# Mutations in an antibody Fv against a Hyphomicrobiales DUF6894 domain-containing protein

Target, the DUF6894 domain-containing protein: MKRYYFDLYNGDGLVSDENGQLFESPEQARAEAIRILHDIARDEMPDRDLVKITLKMRDTGGTQVLEASLTLNAAWTA

Starting Fv, numbered sequentially along each chain: VH: EVQLVESGGGLVKPGGSLKLSCTASGFTSSALGMSWVRQTPEKRLEWVAFITGLWGNTYYPDTVKGRFTISRDNAENTLYLQMSSLKSEDTAIYYCARHDISRTVYWGLGTTLTVSS VL: DIQMTQSPSSLSASLGGRVTITCKASQDISDYLAWYQHKPGKGPRLLIHYASILAPGIPSRFSGSGSGRDYSFSISNLEPEDVATYYCLQYDSGRSFGAGTKLELK

Folding the sequences together gives this model.
Amino acid sequence: MKRYYFDLYNGDGLVSDENGQLFESPEQARAEAIRILHDIARDEMPDRDLVKITLKMRDTGGTQVLEASLTLNAAWTA
Amino acid sequence: EVQLVESGGGLVKPGGSLKLSCTASGFTSSALGMSWVRQTPEKRLEWVAFITGLWGNTYYPDTVKGRFTISRDNAENTLYLQMSSLKSEDTAIYYCARHDISRTVYWGLGTTLTVSS
Amino acid sequence: DIQMTQSPSSLSASLGGRVTITCKASQDISDYLAWYQHKPGKGPRLLIHYASILAPGIPSRFSGSGSGRDYSFSISNLEPEDVATYYCLQYDSGRSFGAGTKLELK
Repeated sequence: MKRYYFDLYNGDGLVSDENGQLFESPEQARAEAIRILHDIARDEMPDRDLVKITLKMRDTGGTQVLEASLTLNAAWTA
Repeated sequence: EVQLVESGGGLVKPGGSLKLSCTASGFTSSALGMSWVRQTPEKRLEWVAFITGLWGNTYYPDTVKGRFTISRDNAENTLYLQMSSLKSEDTAIYYCARHDISRTVYWGLGTTLTVSS
Repeated sequence: DIQMTQSPSSLSASLGGRVTITCKASQDISDYLAWYQHKPGKGPRLLIHYASILAPGIPSRFSGSGSGRDYSFSISNLEPEDVATYYCLQYDSGRSFGAGTKLELK
């Protein structure tokens, strides 16, 4: 079991994870990171044409071990 | 030591208005999102409002849409619920809830609204 | 709004036993389903999210399953602390609670 922390970025804003979560493997932590990012995007995204949301996963030592991003670009082509 | 404290509940006549507040303390990071949830006299839980943490998008069920407005003041660490056109079925204990990125959900103690003639 | 039909409304079971609670959604909710435990005088406690994923610190005797519109929640090895009301919550479109299931020990 190892604890990982998830920090969220949207350009200027930051949501830091103070609590973290315990996982049996880094792969389970990565799956949770992806789920968090999807959940945030579902609630946050429909009002914007250009969005980037980045989630960074850290271990207990403060080392970033994963980065995941969702990017939406919407532009008229005509 | 984290804490959420609701206030502003009371007795209101049907058709009236009331604004609830929820003040957060002891949190060291921004919330991922915040909710108002009510418990009816029949002990049912009903979600009544949600506001997102990054851009402040708001969501409501049909039962309160157009009557309730969730808002926040991040400088004061305070969440609000403005309620209007109140009905007897709005009688409940109203809780604020704070959603952290770690899947932890923090709850206040609740504030009671009674809508009665 | 998505309606959640939760069954049963109440349960009585013995220590060490097993109970199962179900929720049916009015439309496909794509596993965006959570289970909450609520005890008097306390805020609701998240047990399971995304239909089957245990929340941090929740014992493995709690479990969830299902897909589409049909979801189940089980508690095995019942303990006295499990006396509570349990709710499902969908979060696919808006948020809707089931009516709740009150669990008592015999």

All structures and binding outcomes here were computed, with no experimental measurements behind them.

## Mutant 1: VH T52S and Y59S

In the modelled complex, VH T52S with Y59S bound about as favorably as the starting sequence. Serine at CDR-H2 position 52 kept the hydrogen bond and packing with target E44, but no longer rested against D43. Shortening VH Y59 removed its packing on target D43 and its hydrogen bond to that residue's backbone. These contacts were apparently dispensable, or offset by gains such as a hydrogen bond from VH D100 to target N19. The starting design remained the parent sequence.

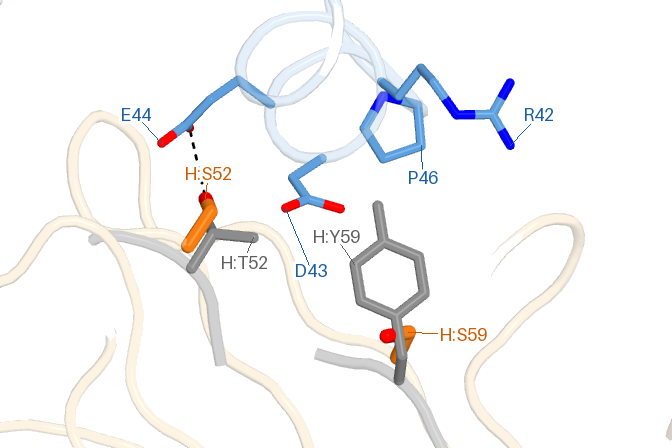
VH T52S and Y59S near target D43 and E44, with old side chains gray, new ones orange and target residues blue. Throughout, dashed lines are the polar contacts of just the one model drawn; the text counts only contacts that most of the models share.

## Mutant 2: VH T52G and D100E

The predicted interface of VH T52G with D100E was better than that of the parent sequence. Direct contacts did not explain this: VH G52 only grazed target E44, and CDR-H3 position 100 only brushed target N19 before and after. Removing the threonine side chain may have let CDR-H2 settle differently, since VH L54 gained contacts with target N10 and V15, and VH W55 exchanged target R48 for P46. Neither mutation was tested alone, and both were carried forward.

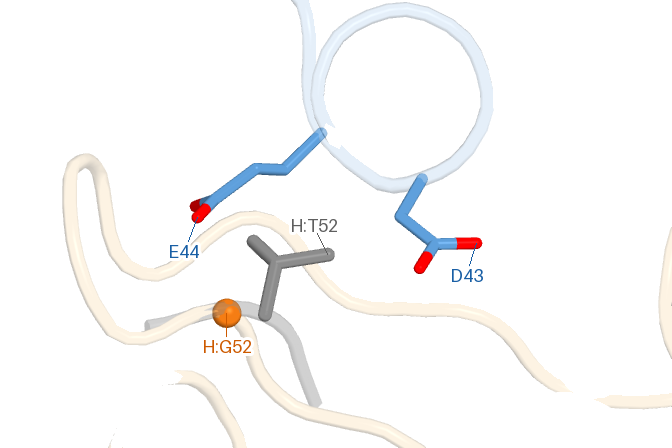
VH T52G beside target D43 and E44.

## Mutant 3: VH G52H and R103Y, VL R95N

With VH G52H, VH R103Y and VL R95N, predicted affinity fell sharply. The complex could not be modelled reliably, so the new contacts were unknown. In the parent sequence, VH R103 formed salt bridges with target E32 and D39, and VL R95 formed one with target D43. Removing both positive charges opposite these helical acids probably hurt, and histidine may have crowded CDR-H2. The mutations were dropped.

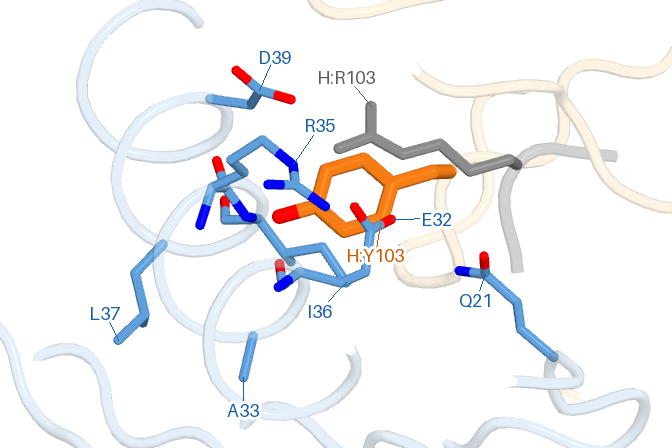
VH R103Y laid onto the parent sequence's pose, near target E32, R35 and D39.

## Mutant 4: VH S29Y and F50N

VH S29Y in CDR-H1 and F50N in CDR-H2 left predicted binding about as it was. The tyrosine lay against target E18, which serine had hardly reached, while asparagine lost the phenylalanine's packing on target D43. Either the gain and loss cancelled or neither mattered much. The parent sequence stayed.

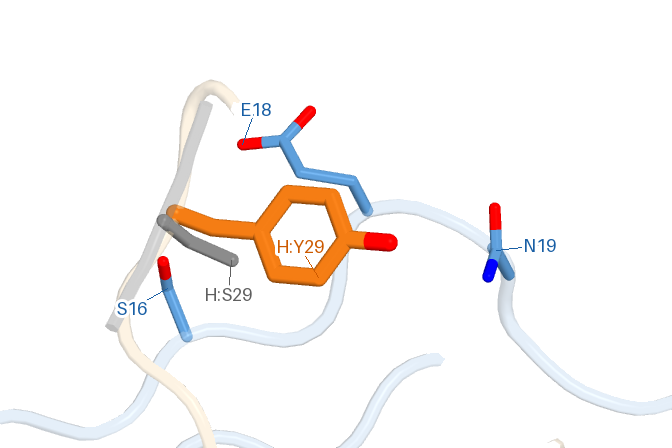
VH S29Y near target S16, E18 and N19.

## Mutant 5: VH S29D, S102K and Y106I

The computed grip of the VH S29D, S102K and Y106I mutant loosened greatly. The lysine, replacing a serine with only glancing contacts, reached target F6 and G20 and formed a salt bridge with D17. However, VH D29 and I106 made no lasting contact, and CDR-H2 lost backbone hydrogen bonds to target N10 and E44. The new salt bridge apparently could not compensate, and the mutant was set aside.

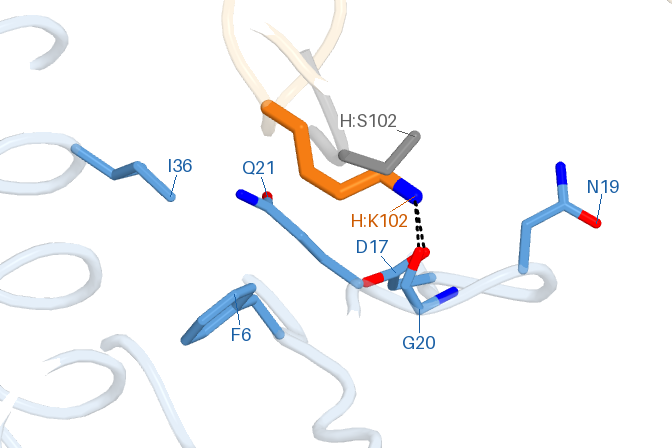
VH S102K near target F6, D17 and G20.

## Mutant 6: VH W55N, I101H and R103H

In the modelled complex, VH W55N, I101H and R103H together bound far less favorably than the parent sequence. Asparagine lost the tryptophan's packing on target N10, V51 and I53. VH H101 retained only I36 of the target patch formed by F6, L8, D17 and I36, and VH H103 made neither of the arginine's salt bridges. Lost nonpolar coverage and lost charge probably both contributed. None of the mutations was kept.

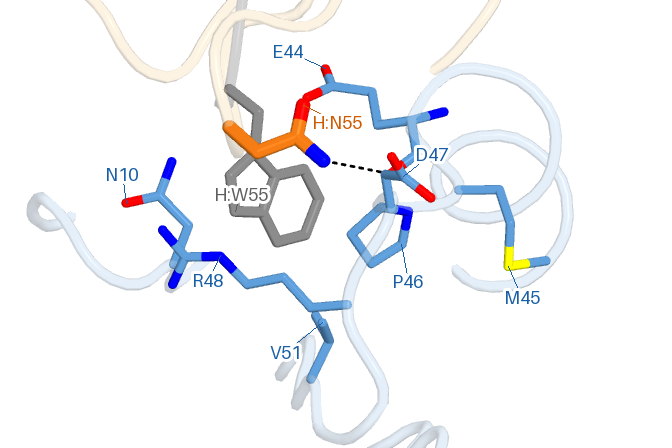
VH W55N near target N10, E44, P46 and V51.

## Mutant 7: VH S30D and T104R

VH S30D with T104R gave a better predicted interface than the parent sequence. VH S30 had only skimmed target L14 and V15, whereas aspartate packed against V15 and S16 and hydrogen-bonded to both the side chain and backbone of S16. A short carboxylate seemed well suited to this loop's donors. VH R104, replacing a threonine with no stable contact, reached target N19 and bonded to the G20 backbone, despite the nearby positive charge of target R3. Either mutation could have driven the gain, and both entered the parent sequence.

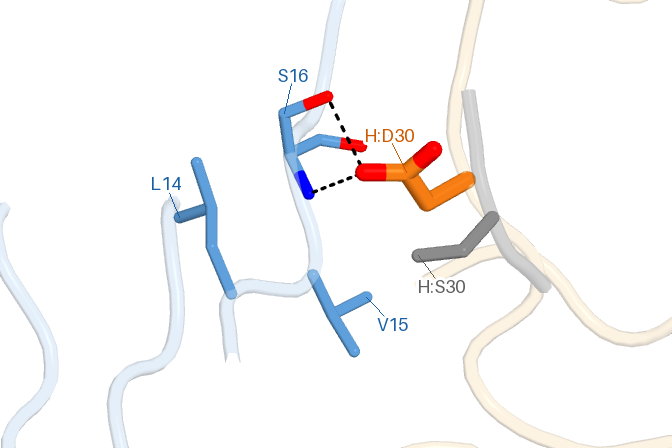
VH S30D beside target L14, V15 and S16.

## Mutant 8: VH T28S and L32M

With VH T28S and L32M, predicted affinity held roughly steady. Both CDR-H1 mutations preserved the existing chemistry: serine still lay against target E18, and methionine kept the leucine's contact with target I40 while also reaching L8. That extra nonpolar contact brought no evident benefit, and the parent sequence was retained.

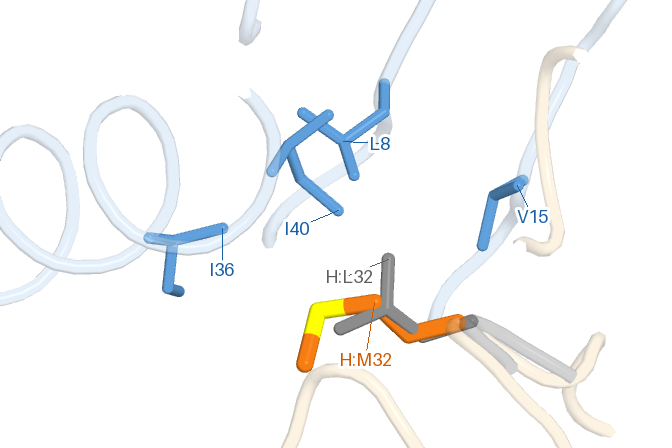
VH L32M near target L8 and I40.

## Mutant 9: VH S29H and L54H

Two histidine mutations, VH S29H and L54H, weakened predicted binding. VH H29 leaned on target E18 but lost the serine's hydrogen bonds to E18 and N19. VH H54 still bonded to target N10 and E44 and reached D12, but gave up the leucine's packing on L8 and V15. A polar ring was probably a poorer partner for those aliphatic side chains, although VH D30 also lost part of its hold on target V15 and S16. Both mutations were discarded.

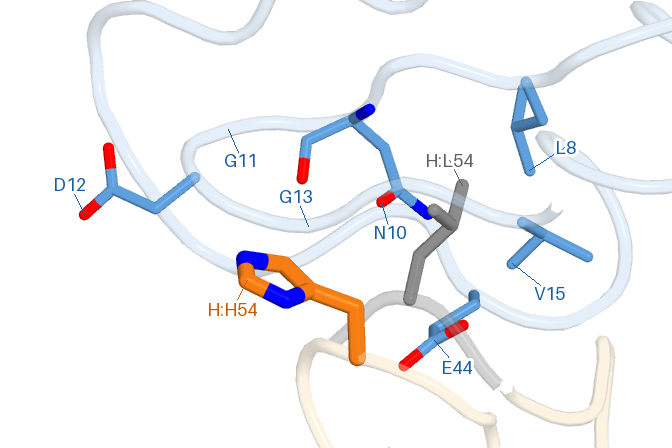
VH L54H near target L8, N10, D12 and V15.

## Mutant 10: VH N57S and I101V, VL L33V

The computed grip tightened with VH N57S, VH I101V and VL L33V. The contacts offered little explanation. VH S57 held target E44 as asparagine had, VH V101 covered the same target F6, L8, D17 and I36 as isoleucine, and VL position 33 had no persistent target contact in either form. The smaller side chains may have allowed a closer fit, as VH L54 now reached target I40. All three were carried forward.

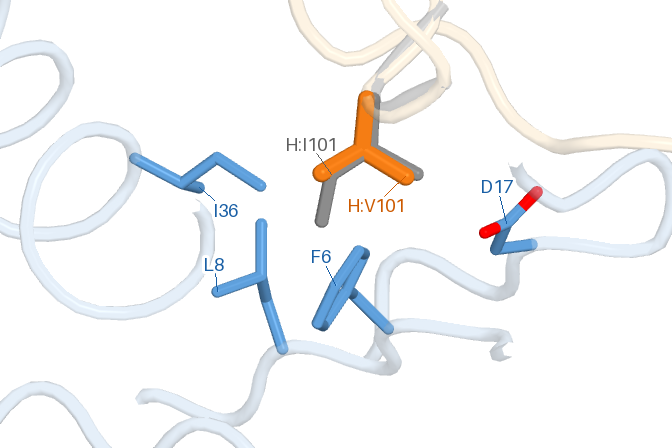
VH I101V against target F6, L8, D17 and I36.

## Mutant 11: VH R103T and VL Y91W

In the modelled complex, VH R103T with VL Y91W bound much less favorably than the parent sequence. The CDR-L3 tryptophan packed against target D39 and R42, which tyrosine had only brushed. The short, neutral threonine, however, lost the salt bridges to target E32 and D39 and the contact with Q21. As in mutants 3 and 6, removing this arginine was a likely cause. The parent sequence stood.

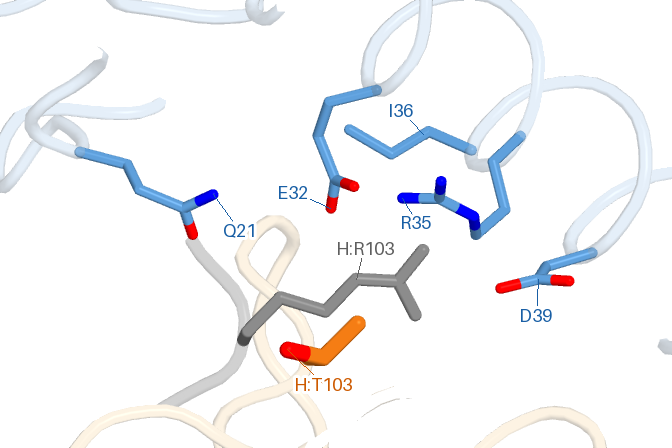
VH R103T near target Q21, E32 and D39.

## Mutant 12: VH G53S and Y106I

The predicted interface of VH G53S with Y106I was about equal to that of the parent sequence. VH position 53 bonded to target E44 through its backbone, which serine could do as well as glycine. VH Y106 had only a marginal contact with target N19 to lose. Elsewhere, VH S29 traded its hydrogen bonds to target E18 and N19 for a backbone bond with S16. Neither mutation was adopted.

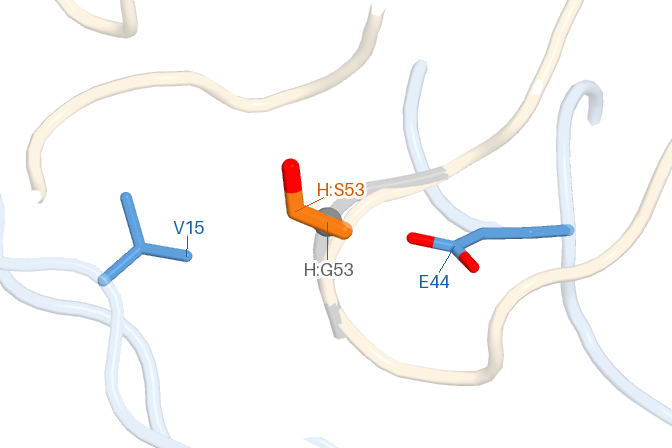
VH G53S near target V15 and E44.

## Mutant 13: VH D30Y and E100H

With VH D30Y and E100H, predicted affinity dropped steeply. The bulky tyrosine made none of the aspartate's hydrogen bonds to target S16 and merely grazed L14 and V15. Histidine lost the bond that VH E100 had by then formed with target N19, and VH S29 lost its bonds to the same loop. Releasing this loop at several points probably explained the drop, and the mutant was not kept.

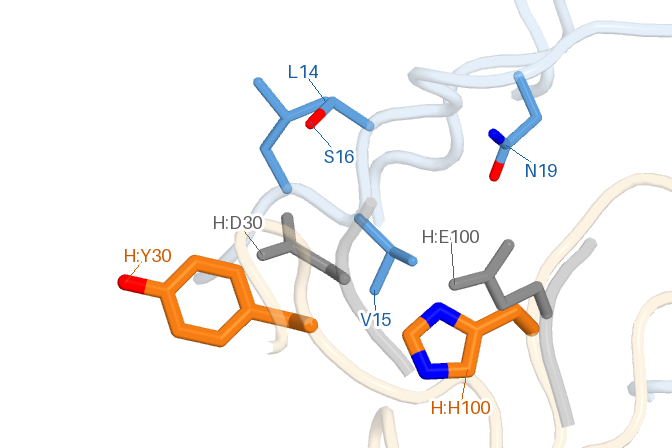
VH D30Y and E100H near target V15, S16 and N19.

## Mutant 14: VH E100S and VL P56S

Two serine mutations, VH E100S and VL P56S, weakened predicted binding. In CDR-L2, serine kept the proline's contact with target Q21 and added a hydrogen bond to the L22 backbone. VH S100 seemed too short to reach target N19, which also lost its bonds to VH S29 while gaining one to VH Y106. Since mutant 12 had tolerated losing those VH S29 bonds, the glutamate was a likelier factor, though losing proline's rigidity may also have mattered. The parent sequence was unchanged.

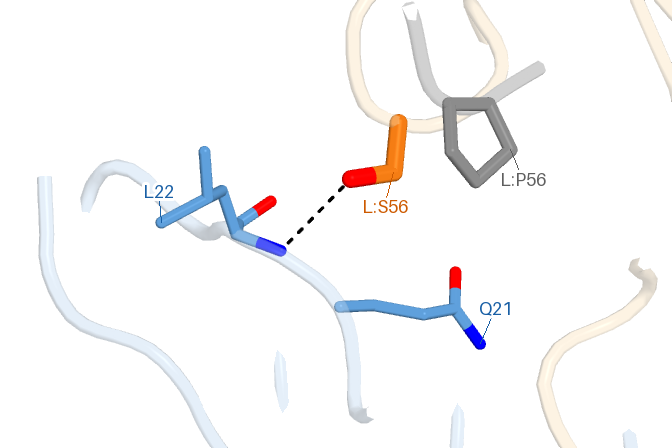
VL P56S beside target Q21 and L22.

## Mutant 15: VH S102Y and R104I

The computed grip of the VH S102Y and R104I mutant loosened markedly. VH S102 had rested on target G20, but tyrosine instead lay against the helix at E32, R35 and D39. Isoleucine lost the arginine's contacts with target N19 and G20. CDR-H3 thus appeared to shift away from the target loop, with the new helix packing a poor substitute. Both mutations were dropped.

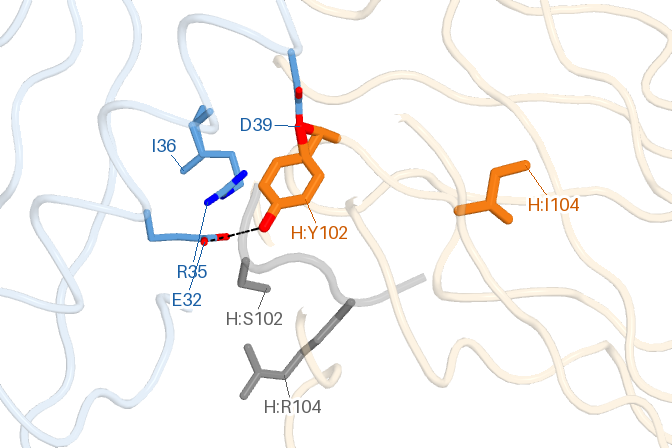
VH S102Y and R104I near target E32, R35 and D39, with the parent binder laid onto the new pose.

## Mutant 16: VH R103Y and R104K

In the modelled complex, VH R103Y with R104K bound less favorably than the parent sequence. Tyrosine packed along target E32, I36 and D39 and hydrogen-bonded to D39, perhaps partly replacing the lost salt bridges. Lysine kept the charge at VH position 104 but made no stable contact, suggesting that arginine's reach and hydrogen bonding mattered more there than charge alone. The parent sequence was kept.

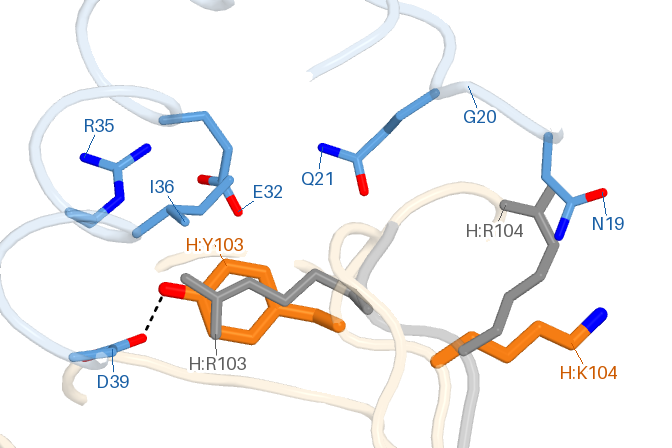
VH R103Y and R104K near target N19, G20, E32 and D39.

## The final design and what the predictions favored

The best design was mutant 10, which carried VH S30D, T52G, N57S, D100E, I101V and T104R, plus VL L33V. It was predicted to bind far better than the starting Fv, with a confidently modelled interface.

Final sequence: VH: EVQLVESGGGLVKPGGSLKLSCTASGFTSDALGMSWVRQTPEKRLEWVAFIGGLWGSTYYPDTVKGRFTISRDNAENTLYLQMSSLKSEDTAIYYCARHEVSRRVYWGLGTTLTVSS VL: DIQMTQSPSSLSASLGGRVTITCKASQDISDYVAWYQHKPGKGPRLLIHYASILAPGIPSRFSGSGSGRDYSFSISNLEPEDVATYYCLQYDSGRSFGAGTKLELK

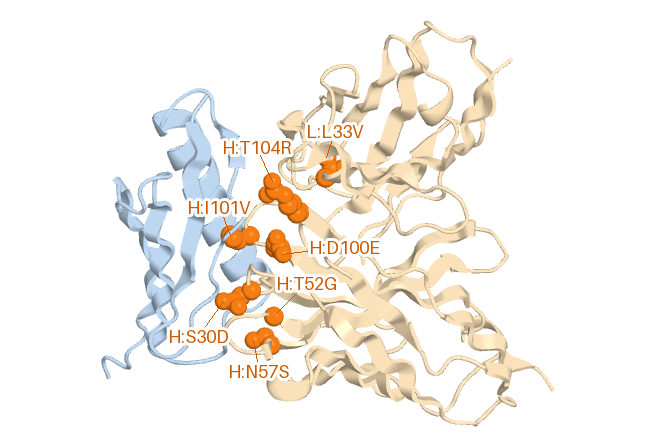
The whole final complex, with the target pale blue, the binder pale orange and side chains that differ from the start as orange spheres.

The predictions favored positive charge opposite the target's helical acids, with VH R103 bridging target E32 and D39 and VL R95 pairing with target D43. Along the target loop from S16 to G20, they favored hydrogen-bonding side chains of suitable length: VH D30, E100 and R104. Nonpolar packing came from VH L54 on target L8, V15 and I40, VH W55 on target P46, V51 and I53, and a branched aliphatic residue at VH 101 on target F6, L8 and I36. Small residues at VH 52 and 57 accompanied a CDR-H2 whose backbone held target E44.

The changes to avoid, as inferred from combined mutations, were replacing VH R103, putting polar residues at VH 54, 55 or 101, enlarging VH S102, and removing the side chains that bonded to the target loop. New contacts elsewhere did not restore predicted binding once these features were lost.